# Designing a minibinder against a SHOCT domain-containing protein

The target was a SHOCT domain-containing protein from Lactobacillales.

Target sequence: MVRIYQSKLYHQPAYLDLLINIANSVIGDNEILYVALKGTFKEFLFCTDKNVYIVKQGYMTGHTFGNGIFSMPYKNITNAEVNYGFLGSGYFEISAGGMQNTRKSYWSNDPDKSAAKQPNSISIASKVVADSFNYAKNFILEKVNETHMPVNTVSTISPADEILKYKKLLDEGIITDEEFILKKKELLRL

Starting binder sequence: PISMPVMTKDGKIKTLYFNKENADEVVDKFLDEEGIGPEYYPPIKFLRAAVKAAIEDYEELNQ

All structures and binding outcomes described here are computational predictions, and none has been measured.

## The second helix and the first strand

Step 1 made two substitutions in the binder's second helix, F46I and D57E, and the predicted effect was strongly negative. F46 had rested against the target's F41, G88, S89 and S123 to A125, while D57 formed salt bridges with the target's K38 and K42. Isoleucine cannot cover a surface as an aromatic ring does, and glutamate holds its charge farther from the helix than aspartate. Either difference might have mattered, but the variant could not be placed reliably on the target, so its contacts were unknown. The starting design remained the running best.

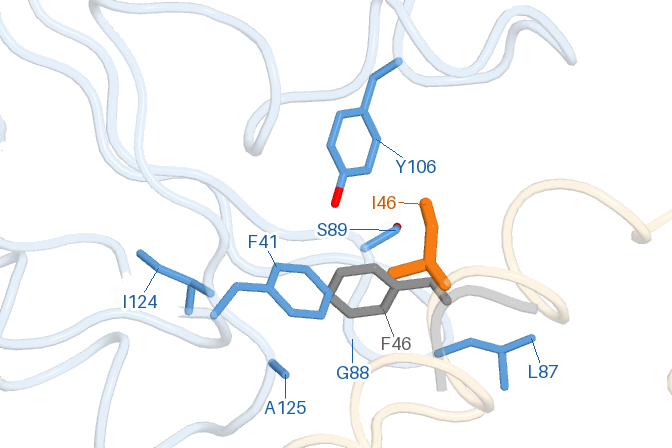
Binder substitution F46I is shown near target F41, G88, S89 and A125, with the old side chain in gray, the new one in orange and target residues in blue. Only one of the repeated predictions is pictured each time, with dashes for its possible hydrogen bonds; only those that persist from model to model count as bonds in the text.

Step 2 combined M7V, in the binder's first strand, with F46Q. This had a negative predicted effect and was not kept. V7 did what methionine had done, lying along the target's Y84, G85 and F86 and forming a backbone hydrogen bond with its L87. Q46, however, retained only target S89 from the patch that phenylalanine had covered. Exchanging a broad hydrophobic ring for a flexible polar chain was therefore the likelier cause.

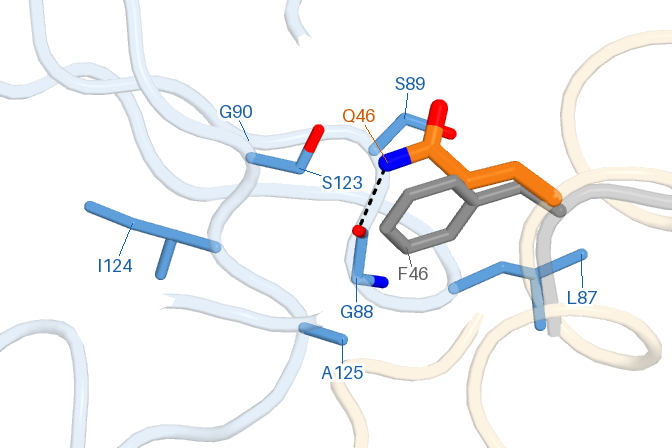
Binder substitution F46Q is shown with target residues L87 to G90 and S123 to A125.

For step 3, M7Y with E60I, the predicted effect was negative, and the running best stood. Y7 preserved the backbone bond to target L87 and still touched Y84 and G85, but no longer met F86. Near the end of the second helix, I60 had no charge with which to maintain the salt bridge from E60 to target K42. Each substitution thus removed an interaction, and this step could not separate their costs.

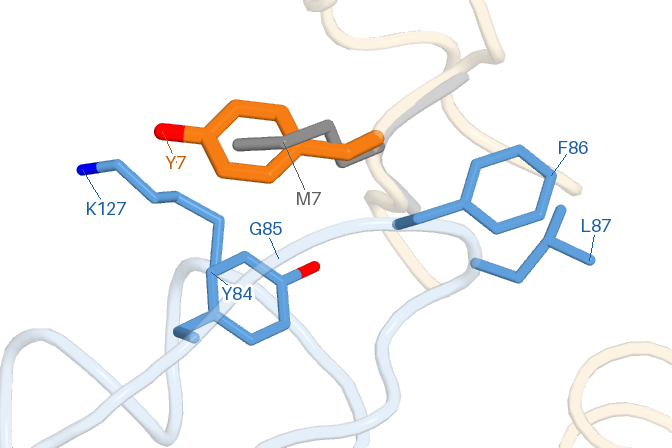
Binder substitution M7Y appears beside target Y84, G85, F86 and L87.

Step 4 introduced K9Y and E60A, with a neutral predicted effect, and neither was adopted. In the first strand, tyrosine leaned on target F86 as lysine had, which either a ring or a long aliphatic stem can do. A60 gave up the salt bridge to target K42. Unless Y9 compensated for it, that bridge contributed little, which suggested that M7Y was the more costly part of step 3.

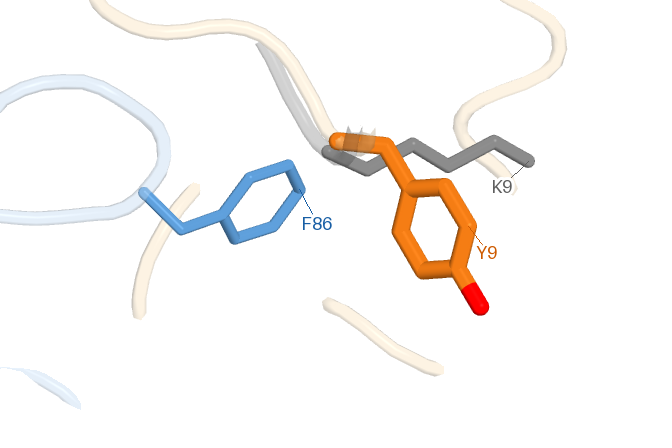
Binder substitution K9Y is shown next to target F86.

## Positions 43 and 46 and the ends of the binder

In step 5, P43V and D57R together had a strongly negative predicted effect and were discarded. P43, early in the second helix, had nestled against the target's F86, L87 and W107. No dependable model of the new complex emerged, so the fit of valine could not be judged. Arginine at binder position 57 would bring a positive charge toward target K38 and K42, where aspartate had formed salt bridges. Repulsion was a plausible explanation, although an unproven one.

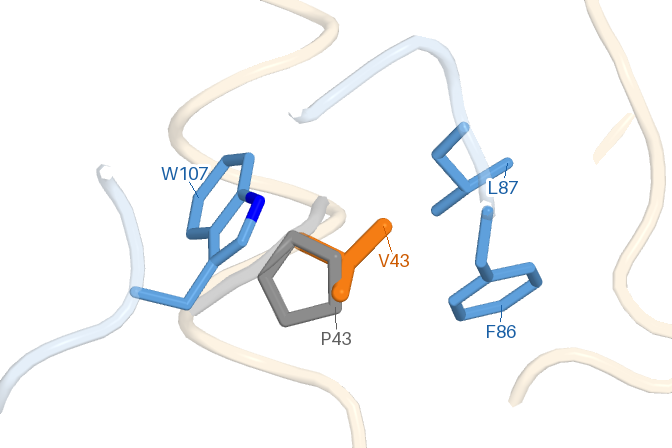
Binder substitution P43V is shown near target F86, L87 and W107, with the variant superimposed on the earlier design's pose.

Step 6 placed histidine at two helical positions, through F46H and E60H. The predicted effect was negative, leaving the running best unchanged. H46 formed a hydrogen bond to the backbone of target G88 and touched A125, but lost the rest of phenylalanine's contacts, including target F41. H60 found no lasting replacement for the salt bridge to target K42. Since losing that bridge had been tolerated in step 4, the smaller, more polar ring at position 46 was the probable weakness.

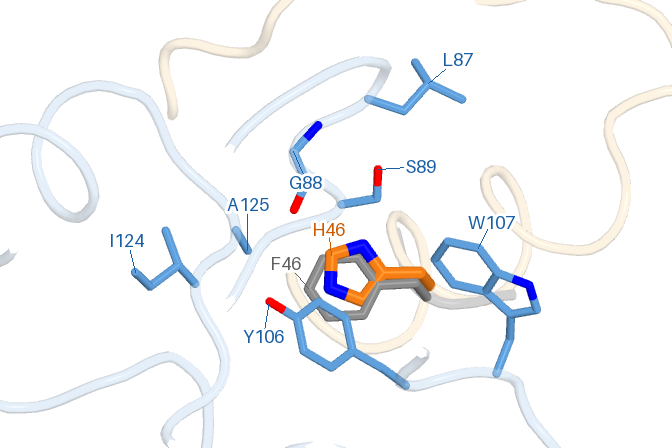
Binder substitution F46H is drawn among target G88, S89, W107 and A125.

Step 7 made P43N and K45E, both in the second helix. Their predicted effect was positive, and the variant became the running best. N43 stayed against the target's F86 and L87 and added a hydrogen bond to its S89, something proline's side chain cannot do. Binder positions 42 and 43 both lost their packing against target W107. Position 45 had no persistent target contact as either lysine or glutamate. The new hydrogen bond offered the most direct explanation, though the charge reversal might also have acted on the helix or at longer range.

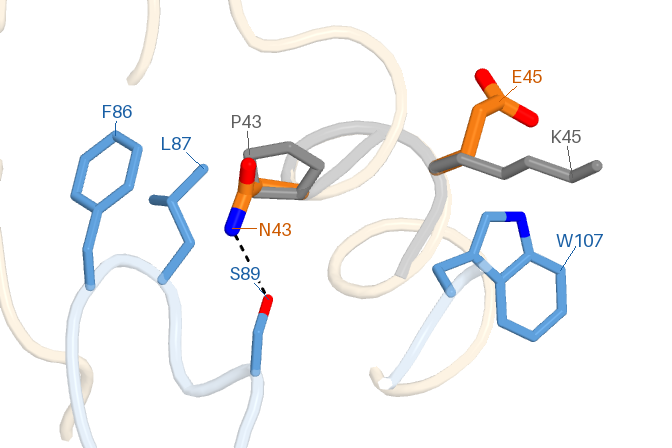
Binder substitutions P43N and K45E are shown with target F86, L87, S89 and W107.

Step 8 added P5S and Q63N, and a positive predicted effect carried both into the running best. In the first strand, P5 had lain against the target's S126, K127 and V128. Serine gave up that packing, kept the backbone hydrogen bonds to target Y84 and K127, and used its hydroxyl to bond to the backbone of K127 and V128. Serine also fits a strand more readily than proline, which may have helped. The binder's terminal residue 63 made no stable contact in either form, but its contribution was not tested separately.

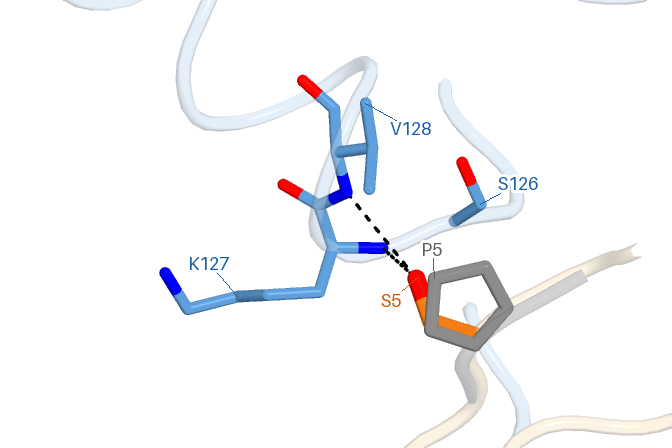
Binder substitution P5S is shown alongside target S126, K127 and V128.

The substitutions of step 9, I36F and F46Y, were neutral in predicted effect and were not retained. In the loop between the binder's helices, F36 touched target F86 and L87 just as isoleucine had. Y46 preserved most of phenylalanine's packing, which by now included target W107, and formed hydrogen bonds to target T40 and the I124 backbone. Elsewhere, binder M4 reached target S126 and binder L31 reached target L87, while hydrogen bonds from binder S5 to target K127 and from binder M7 to target Y84 disappeared. These gains and losses may have cancelled out.

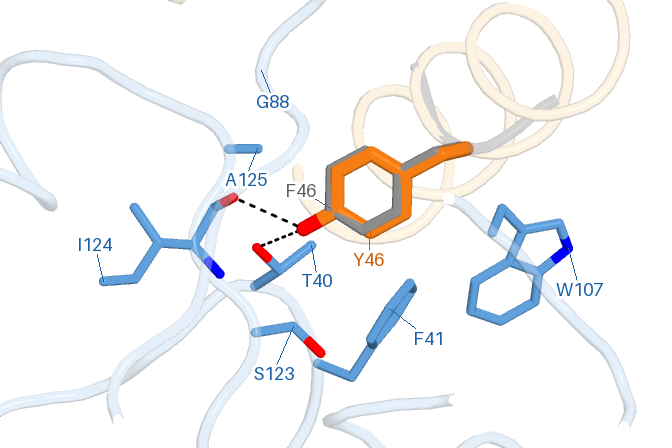
Binder substitution F46Y appears with target T40, F41, W107 and I124.

Step 10 paired N43M with L61Y. The predicted effect was negative, so both were dropped. M43 lay against the target's F86, L87 and W107, much as the original proline had, and lacked the hydrogen bond to its S89. At the far end of the helix, Y61 kept leucine's contact with target Y15, reached L18 and formed a hydrogen bond to K42. Broader contact was evidently not enough. Together with step 7, this suggested that a polar partner for target S89 was worth more than extra hydrophobic surface, although a cost from Y61 could not be excluded.

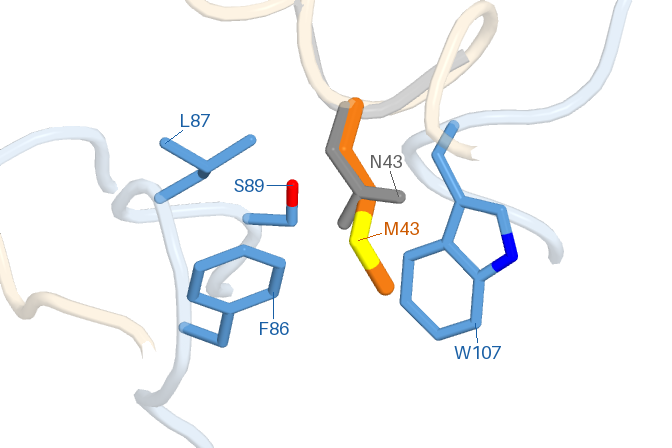
Binder substitution N43M is shown among target F86, L87, S89 and W107.

## In and around the target's F86–L87 loop

With K9L and F30N, step 11 had a strongly negative predicted effect, and the running best was unchanged. Binder K9 had touched target F86, and F30, in the binder's first helix, had covered target L87. The variant had no trustworthy bound arrangement from which to read new contacts. Because position 9 had accepted tyrosine, suspicion fell mainly on F30N. A small amide is a poor partner for leucine, and removing the ring might also have disturbed the binder's own fold.

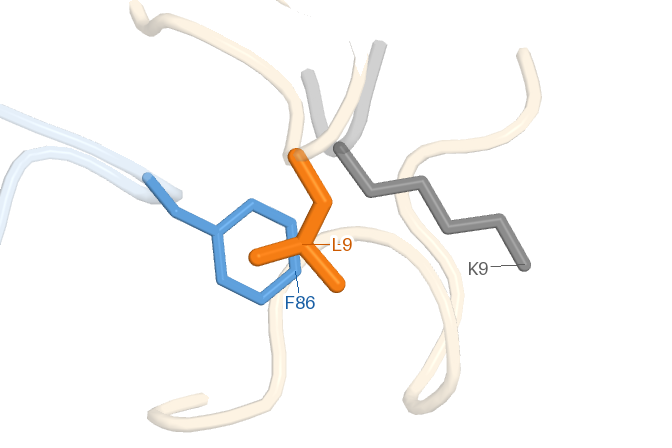
Binder substitution K9L is shown beside target F86, with the variant overlaid on the earlier design's pose.

Step 12 combined F46Y with D57S, giving a negative predicted effect, and was set aside. Y46 again bonded to the backbone of target I124, but lost phenylalanine's contacts with target W107 and S123. S57 touched target Y15 and replaced the salt bridge to K38 with a hydrogen bond. In addition, binder M4 met target S126, and the binder's S5 hydroxyl released the target backbone. As F46Y had been tolerated in step 9, albeit with a different companion, the missing negative charge at position 57 was the likelier cause.

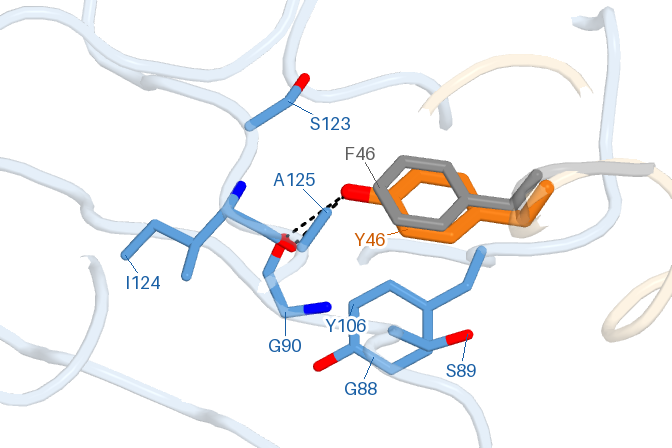
Binder substitution F46Y is drawn with target G88, S89, S123, I124 and A125.

Step 13 introduced T8I and I55V. The predicted effect was positive, and this variant took over as the running best. Position 8, in the first strand, only grazed target F86 before and after, and position 55, in the second helix, had no consistent contact with the target. Binder N43 gained a hydrogen bond to the backbone of target F86, while the binder's S5 hydroxyl lost its bonds to target K127 and V128. The contacts of the substituted residues did not explain the improvement, though a small shift in the binder's seating was possible.

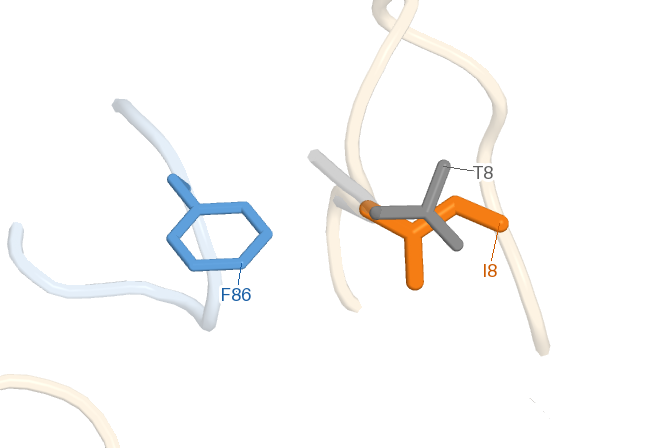
Binder substitution T8I is shown near target F86.

In step 14, the neighboring substitutions I8V and K9N had essentially no predicted effect and were not carried forward. V8 brushed target F86 as lightly as isoleucine had, and N9 took over lysine's contact with the same ring. Lysine, tyrosine and asparagine had now all served at position 9, suggesting that this contact required neither a positive charge nor one particular shape.

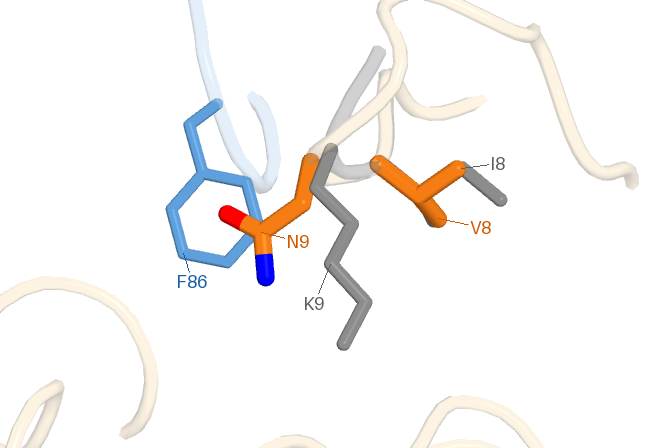
Binder substitutions K9N and I8V appear next to target F86.

Step 15 made P42V and L47I in the second helix. A strongly negative predicted effect ruled them out. Both positions had only glancing contacts, which moved from target W107 to N109 for position 42 and from target L87 to W107 for position 47. The clearer changes lay elsewhere: binder I36 and N43 no longer rested on target F86, and N43 lost its bond to that residue's backbone. Two β-branched side chains, which helices accommodate poorly, may have shifted this helix away from the target's loop.

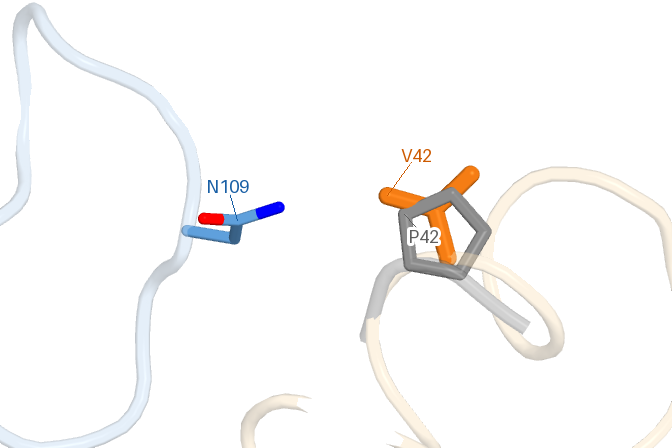
Binder substitution P42V is shown near target N109, with the old binder superimposed on the new pose.

For S5E and I36A, in step 16, the predicted effect was negative, and the running best was retained. E5 kept the strand's backbone bonds to target Y84 and K127 and also touched V128. In the binder's loop, A36 scarcely reached target L87, whereas isoleucine had covered both F86 and L87. Binder N43 also lost its packing against target F86. Binder V6 and L31 gained contact with target L87, but this apparently did not make up for the reduced cover on F86.

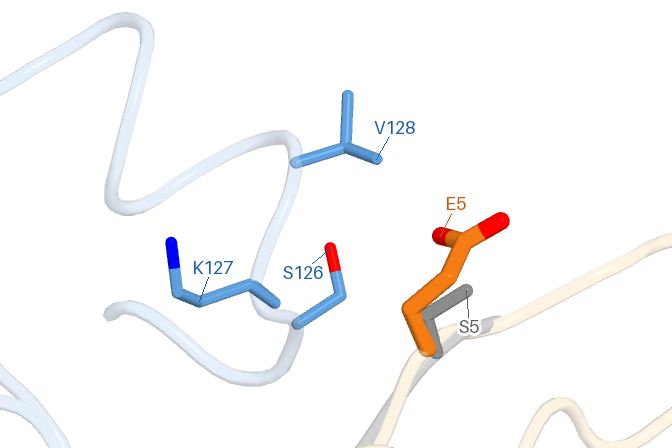
Binder substitution S5E is shown with target S126, K127 and V128.

## The interface as a whole

The best design overall was the one reached in step 13, carrying P5S, T8I, P43N, K45E, I55V and Q63N. Relative to the start, their combined predicted effect was strongly positive, and the interface was modelled with confidence.

Final binder sequence: PISMSVMIKDGKIKTLYFNKENADEVVDKFLDEEGIGPEYYPNIEFLRAAVKAAVEDYEELNN

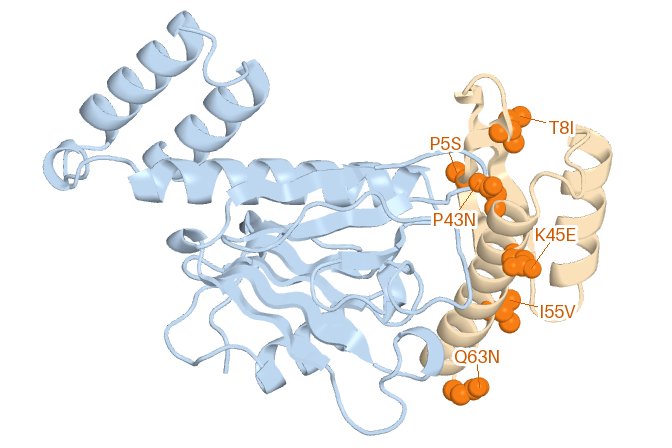
The final complex is shown with the target in pale blue, the binder in pale orange and the side chains that differ from the start as orange spheres.

The predictions favored a binder that surrounded the target's F86 and L87 with substantial hydrophobic or aromatic side chains, here M7, F30, I36 and Y40. At binder position 43 they favored asparagine, which could lie against that loop while hydrogen bonding to target S89. Binder positions 5 and 7 attached the first strand through backbone hydrogen bonds. Position 46 appeared to need a large aromatic ring, phenylalanine or perhaps tyrosine, to span the target's F41, G88, S89 and A125, and position 57 fared best as aspartate facing target K38 and K42. Binder positions 9 and 60 seemed more permissive.

Because substitutions always came in pairs, these assignments remained inferences. The changes that the predictions argued against were smaller side chains at binder positions 30, 36 and 46, replacement of D57 even by glutamate, hydrophobic residues in place of N43, and β-branched residues together at positions 42 and 47.